# Shaping a nanobody against an HNH endonuclease

The starting design was a 118-residue nanobody modelled against an HNH endonuclease. All structures and binding outcomes described here were computed rather than measured.

Target sequence: MQRKSDYSPEMIAFLAEHYPKAPVKDWMNEFNERFGTNKSKIALSGSCKRFGIKSGRTGQFEKGHVSHNKGKPHPLRGKAKETAFGGVRSNRPDDEKPLGATRICNKDGYLLVKVRMGTNAYELYHRILWSQHHGEIPPNHVIRFYDNSPEKLANPTIDNLFMVSRPVHCRLTQMKLSDIPMEHKETMILIAQIEQQIQDKS

Starting nanobody: EVQLVESGGRLVRTGGSLRLSCAASGSTFSNYSVGWFRQAPGKEREVVALISTSDSSKWHADFVKGRFTISRDNAKNTVYLQMNSLKPEDTAVYYCAAANVKFGQLYWGQGTQVTVSS

Modelled complex:
């Protein structure tokens, strides 16, 4: 059952709002009541780390945070150059969106979810969904879609996802897997995986 | 984790028939796409035939089309390659490979020798 283990954007918004402000024990029951779940303190804390949400408590190392593509903290959240009346300065519209907001990337059509304030605020929802079901994504691995139609990219489901190493990902892109009929995709992915393994041993 | 054992390779005459089997242990084949591959001496390994997890999608290389047929029997946890109208050019070590394409996990068998005499 996919939906009970999955964190929706609204659930992610709740985590992103509460985890930095208070220990999980203080809001766990509210989370479970609101979303109809029975998640443990450990499960909620683990998910926050996996989604890159910081607790904000003393000296915590940012292992989960490192996974987004940008490590450059930006002071725009502080809005130091904002003036009192009528001033709207340098803030981008996406910086003003609440946690849990979604958008579709114009270049690839993937669903993004806002998991923190400031710069580098968005994460790919299909990677979050994969991690919820299957654990951490190894380094140099990509989560791809079997069905690349715009509707499916915007509404990820675990059954439509698969994981490949980056070299295999490059092979599949060169093969134009997205253009291959669904009934043949598994066999083409298999060929790409095997060809890459043979090349790696040479 | 799955372990694969090929069997059925032997010496046959030109025009003969042979069925190769690939048996899995440690996991069920129903979750795997499976392929047959071959490697002749001095040549690179090449794909012969593939079958999807649902067995609704099969693929055969052009050089074996009409002669070889891949099939699966999930109840027996086995994949087959039926080889008809064999030619000396079909002489090779035949390997099965199983993949959980969803996770990018790939497993090979040890191979079985097929030799086709004139």
């Amino acid at each position: 059952m996919q939906r009970k283990s999955d964190y929706s954007p609204e659930m992610i918004a709740f985590l992103a709002e509460h985890y930095p402000k208070a220990p999980v024990k203080d809001w766990m029951n509210e989370f479970n009541e609101r979303f109809g779940t029975n998640k443990s303190k450990i499960a909620l804390s683990g998910s926050c780390k996996r989604f890159g949400i910081k607790s904000g408590r003393t000296g915590q190392f940012e292992k989960g945070h490192v996974s987004h593509n940008k490590g450059k903290p930006h002071p725009l959240r502080g809005k130091a150059k904002e003036t009192a009346f009528g001033g709207v300065r340098s803030n981008r519209p996406d910086d003003e969106k609440p946690l849990g907001a979604t958008r579709i990337c114009n270049k690839d059509g993937y669903l993004l979810v806002k998991v923190r304030m400031g710069t580098n605020a968005y994460e790919l929802y299909h990677r979050i969904l994969w991690s919820q079901h299957h654990g951490e994504i190894p380094p140099n691995h990509v989560i791809r879609f079997y069905d690349n139609s715009p509707e499916k990219l915007a509404n990820p489901t675990i059954d439509n996802l698969f994981m490949v190493s980056r070299p295999v990902h490059c092979r599949l892109t060169q093969m134009k897997l997205s253009d291959i009929p669904m009934e043949h995709k598994e066999t083409m992915i298999l060929i790409a995986q095997i060809e890459q393994q043979i090349q790696d041993k040479s | 984790e799955v372990q694969l054992v090929e069997s059925g390779g032997r010496l046959v005459r030109t025009g003969g028939s042979l069925r190769l089997s690939c048996a899995a242990s440690g996991s069920t084949f129903s979750n795997y796409s499976v392929g047959w591959f071959r490697q002749a001496p001095g040549k690179e390994r090449e794909v012969v035939a593939l079958i999807s997890t649902s067995d609704s999608s099969k693929w055969h290389a052009d050089f074996v089309k009409g002669r070889f047929t891949i099939s699966r029997d999930n109840a027996k946890n086995t994949v087959y390659l039926q080889m008809n109208s064999l030619k000396p050019e079909d002489t090779a070590v035949y390997y099965c490979a199983a993949a959980n394409v969803k996770f990018g996990q790939l497993y090979w068998g040890q191979g079985t020798q097929v030799t086709v005499s004139s």

Numbering runs sequentially along each chain, not by an antibody scheme; every residue named above 118 is the target's, and the rest are the nanobody's.

The nanobody lay along the target helix spanning Glu183 to Ile198. Ser33 of CDR1 and Thr53 of CDR2 hydrogen-bonded to the target's Glu186, while Phe37, Leu50, Val101, Leu106 and Trp108 covered the helix's hydrophobic face. From CDR3, Lys102 and Phe103 reached a neighbouring patch around the target's Trp130.

## 1. S52T

Ser52, in CDR2, rested against the target's Glu186. Swapping it for threonine was predicted to boost binding, and this mutant became the parent sequence.

Thr52 kept that contact. Ser54 gained a hydrogen bond to Glu186 and Trp59 settled against Thr187, although Leu50, Ser57 and Ala99 lost contacts. The extra methyl may have reseated the loop.

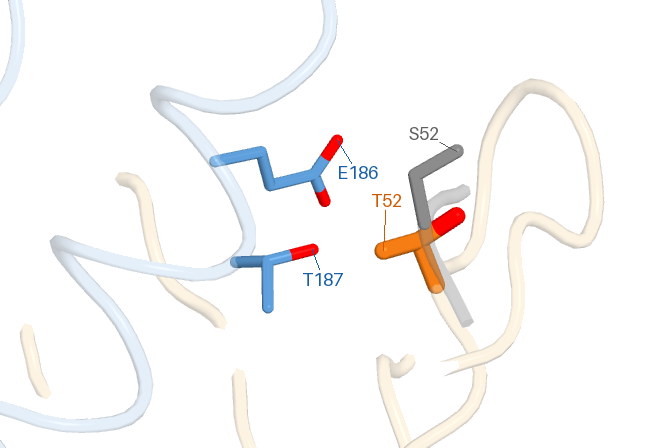
S52T beside target Glu186 and Thr187, with the old side chain gray, the new one orange and target residues blue. The close-ups each come from a single predicted structure, whose polar contacts are dashed; the description keeps to bonds found in a majority of the models.

## 2. K102R

Lys102 lay against the target's Trp130 and Phe162 and hydrogen-bonded to the backbones of Ile158, Leu161 and Met163. Arginine left predicted binding about the same, so lysine stayed.

Arg102 reproduced those contacts, suggesting that either long, cationic side chain suited the site.

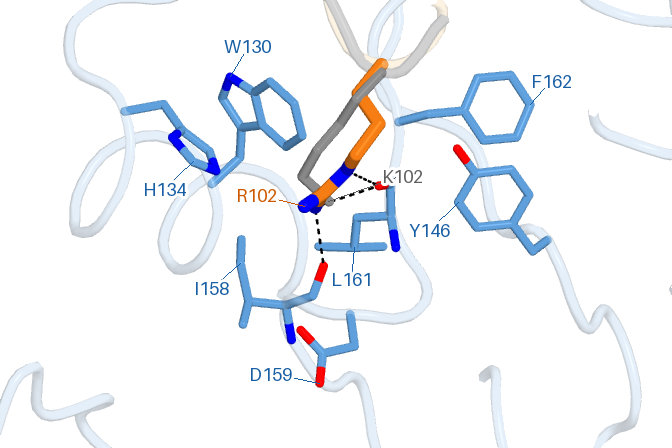
K102R among target Trp130, Ile158, Leu161 and Phe162.

## 3. A99I and F103V

In CDR3, Ala99 grazed the target's Leu190, and Phe103 leaned on Trp130 and His134. The double mutant was expected to be a weaker binder and was dropped.

Ile99 pressed against Leu190, but Val103 traded His134 for Met163, and Lys102 and Leu106 lost some packing. Either the missing ring or crowding at position 99 could have been responsible.

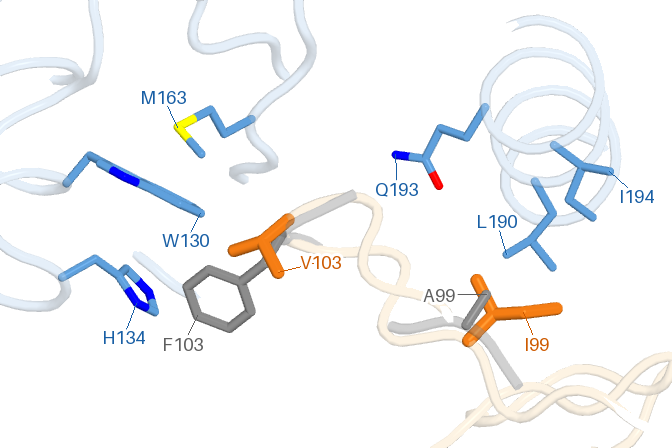
F103V and A99I with target Trp130, His134, Met163 and Leu190.

## 4. S54K and L106V

Ser54 of CDR2 hydrogen-bonded to the target's Glu186; Leu106 of CDR3 covered Ile194 and Gln197. Predicted binding hardly moved, and the parent sequence stood.

Lys54 only brushed Glu186, while Val106 kept both of leucine's partners. The Ser54 bond therefore looked dispensable.

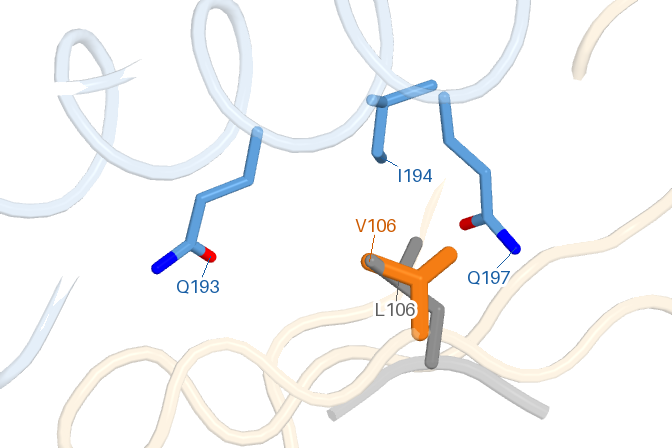
L106V beside target Gln193, Ile194 and Gln197.

## 5. S33D

The hydroxyl of Ser33 hydrogen-bonded to the target's Glu186. Aspartate here was predicted to diminish binding and was not kept.

Asp33 touched Glu186 and Leu190, but the hydrogen bond had given way to neighbouring carboxylates, which probably repelled each other.

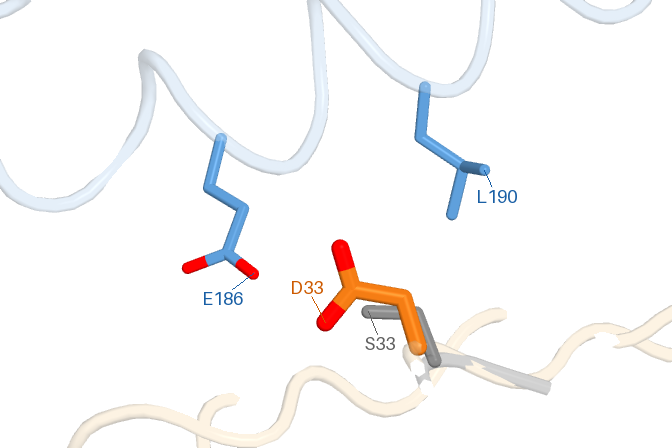
S33D next to target Glu186 and Leu190.

## 6. K102Y, F103N and L106F

Lys102 and Phe103 held the target's Trp130 patch, and Leu106 lay over Ile194 and Gln197. With all three replaced, the mutant was expected to be a much weaker binder and was discarded.

The nanobody adopted a different pose, with Tyr102 and Asn103 skimming Gln174 and Met175, and Phe106 against His184, Thr187, Met188 and Ile191. CDR3 had presumably lost its anchorage, though no single swap could be blamed.

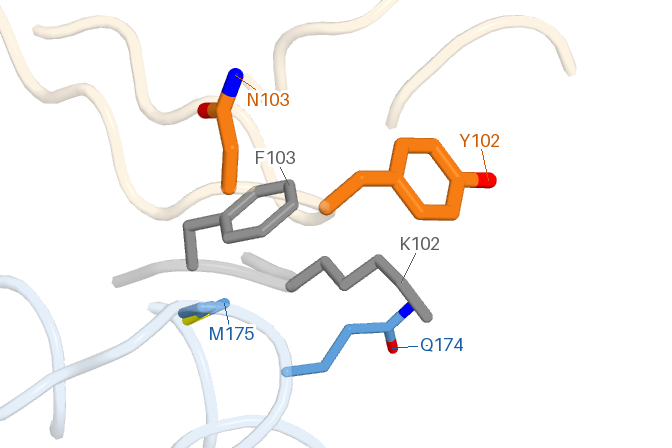
K102Y and F103N near target Gln174 and Met175, with the parent overlaid on the mutant's pose.

## 7. S56G and G104Y

Ser56 of CDR2 had no steady target contact, and Gly104 of CDR3 scarcely reached Met163 and Gln193. Together, the swaps were predicted to boost binding, and both entered the parent sequence.

Tyr104 nestled against the target's Val164, Ser165, Val168 and Gln193. Filling that space was a plausible gain, but Gly56 may also have helped, since nearby Thr52 now met Thr187.

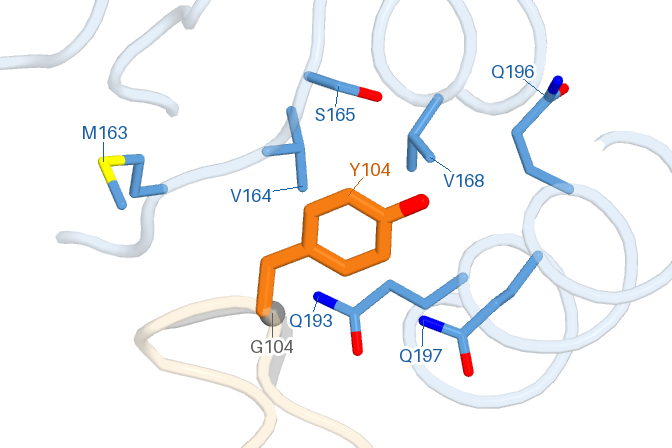
G104Y with target Val164, Ser165, Val168 and Gln193.

## 8. A99R, F103R and Y104F

Ala99 sat near the target's Leu190, Phe103 against Trp130 and His134, and Tyr104 beside Ser165. This combination was predicted to diminish binding sharply and was set aside.

No reliable pose emerged, so contacts could not explain the result. Placing arginines against largely hydrophobic surfaces may have been costly.

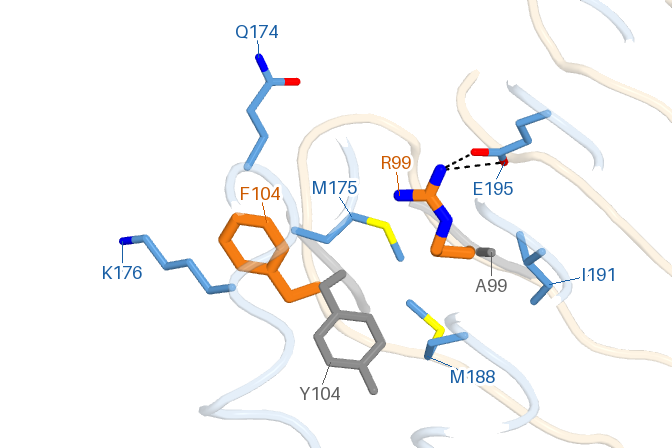
Y104F and A99R near target Met175, Met188 and Ile191, with the parent overlaid on the mutant's pose.

## 9. Y104E

Tyr104 contacted the target's Val164, Ser165, Val168 and Gln193. The glutamate mutant was expected to be a stronger binder and took over as the parent sequence.

Glu104 retained most of the packing and hydrogen-bonded to both the backbone and side chain of Ser165. A carboxylate probably matched those donors better than the ring had.

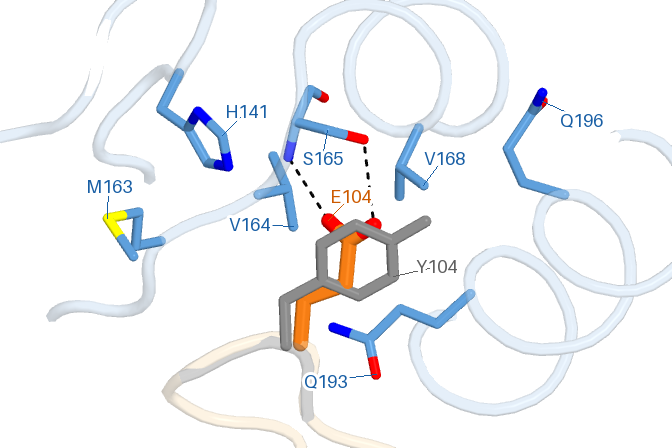
Y104E facing target Ser165, Val168 and Gln193.

## 10. S54P, N100L and Q105T

Ser54 bonded to the target's Glu186 through backbone and side chain; in CDR3, Asn100 grazed Gln193 and Gln105 had no steady partner. The trio was predicted to boost binding and was carried forward.

None of the new residues made lasting target contact. Thr52 gained a hydrogen bond to Thr187, while Thr53 lost its backbone bond to Glu186 and Leu106 eased off Gln197. The contacts offered no clear explanation, though proline may have stiffened CDR2.

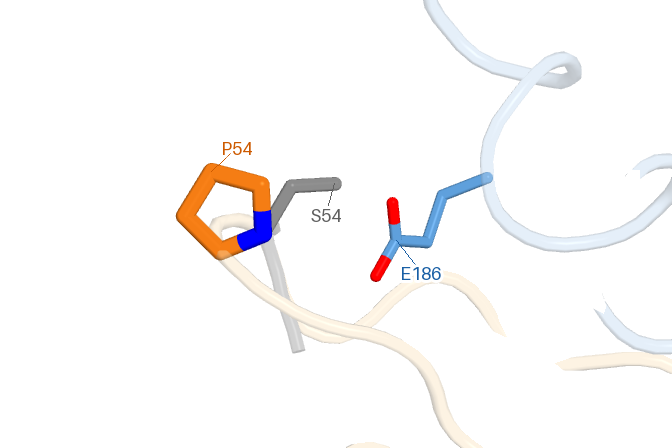
S54P beside target Glu186.

## 11. S33D, K102F and F103V

Ser33 bonded to the target's Glu186, while Lys102 and Phe103 occupied the Trp130 patch. Swapping all three gave what was expected to be a far weaker binder, so the parent sequence remained.

The mutant could not be placed with confidence. Asp33 had already been unfavourable alone, and phenylalanine could not supply lysine's side-chain hydrogen bonds, so the penalties may have compounded.

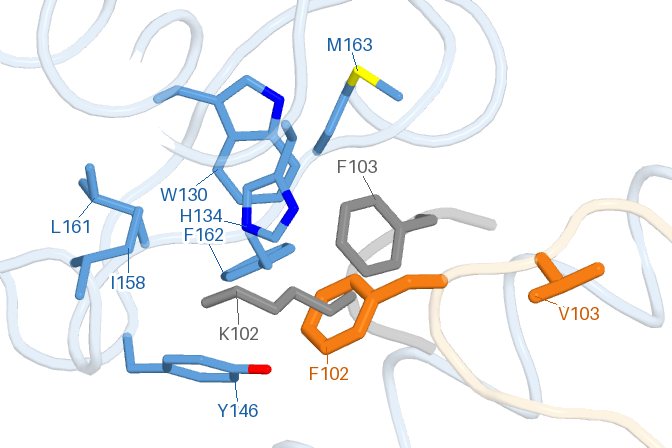
K102F and F103V with target Trp130, His134 and Phe162.

## 12. T53N, S57K and L106K

Thr53 hydrogen-bonded to the target's Glu186, Ser57 of CDR2 brushed Glu183, and Leu106 lightly touched Leu190, Ile194 and Gln197. These swaps were predicted to diminish binding greatly, and none was kept.

Asn53 and Lys57 made only glancing contacts, Lys106 lay against Gln197, and Ser33 lost its bond to Glu186. Releasing that glutamate, or bringing charge near the hydrophobic face, could have contributed.

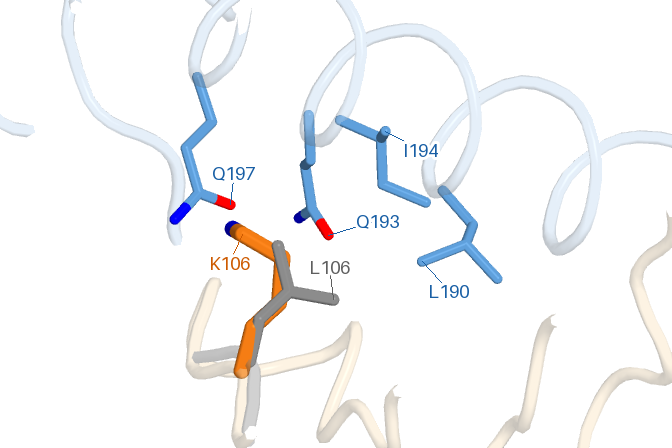
L106K near target Leu190, Ile194 and Gln197.

## 13. T52P, A99L and V101I

Thr52 touched the target's Glu186 and bonded to Thr187, Ala99 grazed Leu190, and Val101 covered Glu186, Ile189 and Leu190. The mutant was expected to be a much weaker binder and went no further.

Packing actually broadened, with Pro52 reaching Leu190, Leu99 reaching Ile194 and Ile101 reaching Tyr146. However, the Thr187 bond disappeared, as did those from Ser33 and Thr53 to Glu186. Added bulk or the proline may have displaced these polar partners.

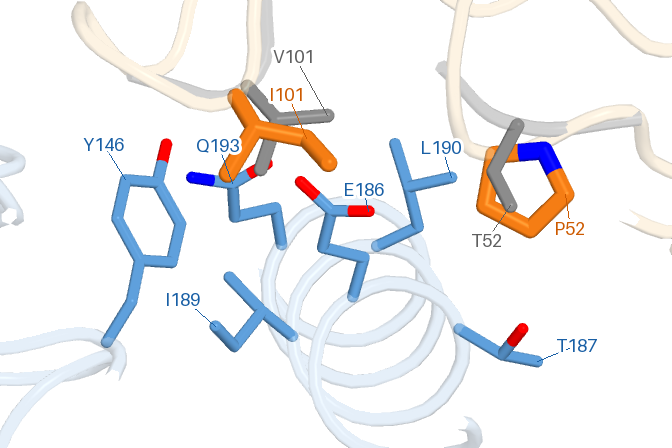
V101I and T52P with target Tyr146, Glu186, Thr187 and Leu190.

## 14. L50M, T53Y and V101L

Leu50 of CDR2 rested on the target's Leu190 and Ile191, Thr53 bonded to Glu186, and Val101 sat against the same helix. Replacing them was predicted to diminish binding severely, leaving the parent sequence unchanged.

Met50 kept its partners and Leu101 added Tyr146 and Phe162, but Tyr53 hardly reached Glu186. Ser33 and Thr52 lost their hydrogen bonds, and the nanobody's Asp55 came close to Glu186. Extra packing again seemed a poor exchange for polar contacts.

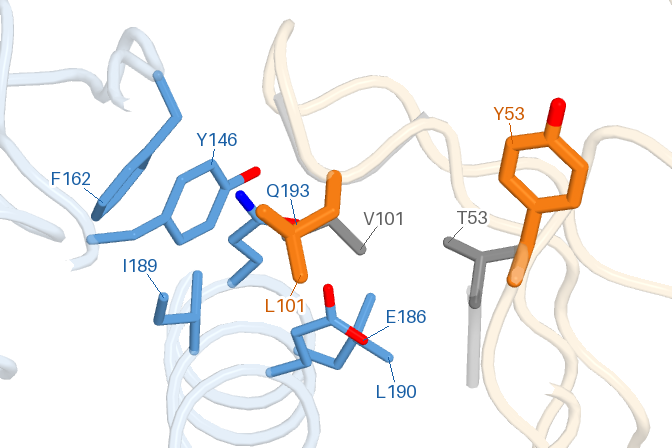
V101L and T53Y with target Tyr146, Phe162 and Glu186.

## 15. E104G

Glu104 hydrogen-bonded to the target's Ser165 and lay against Val164, Val168 and Gln193. Returning to glycine was predicted to diminish binding, so glutamate stayed.

Gly104 merely skimmed Met163 and Gln193, supporting the idea that this site rewarded a side chain able to fill it.

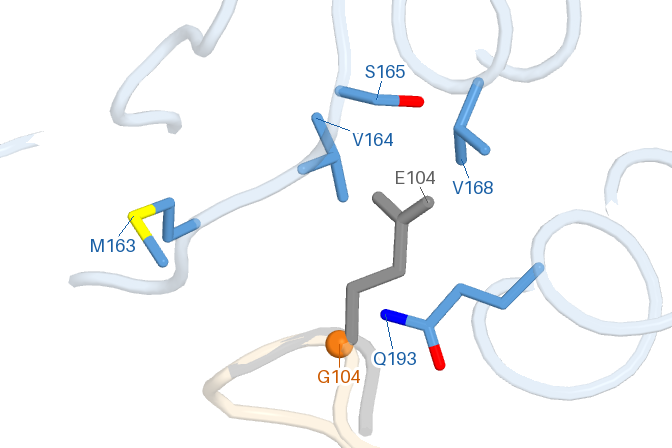
E104G beside target Met163, Ser165, Val168 and Gln193.

## What this target wants from a binder

The best design was mutant 10, expected to be a much stronger binder than the start. It carried S52T, S54P, S56G, N100L, G104E and Q105T.

Final nanobody: EVQLVESGGRLVRTGGSLRLSCAASGSTFSNYSVGWFRQAPGKEREVVALITTPDGSKWHADFVKGRFTISRDNAKNTVYLQMNSLKPEDTAVYYCAAALVKFETLYWGQGTQVTVSS

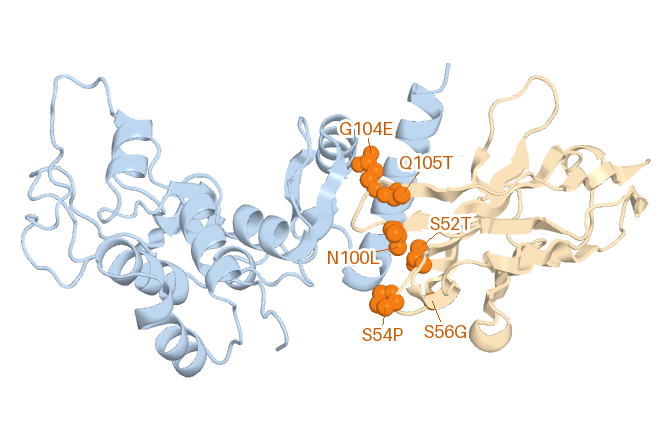
The final complex, with the target pale blue, the nanobody pale orange and side chains differing from the start as orange spheres.

The predictions favoured small hydroxyl side chains around the target's Glu186 and Thr187, supplied by Ser33, Thr52 and Thr53. The helix's hydrophobic face was covered by Phe37, Leu50, Trp59 and Val101. In CDR3, the favoured pattern was lysine or arginine at 102 for the target's backbone, phenylalanine at 103 against Trp130 and His134, and glutamate at 104 for Ser165, ahead of tyrosine or glycine.

The predictions argued against aspartate at 33 and against combinations that broke the Ser33 and Thr53 bonds to Glu186. Enlarging Ala99 or Val101 and replacing Phe103 also looked best avoided, although those swaps were only tried alongside others.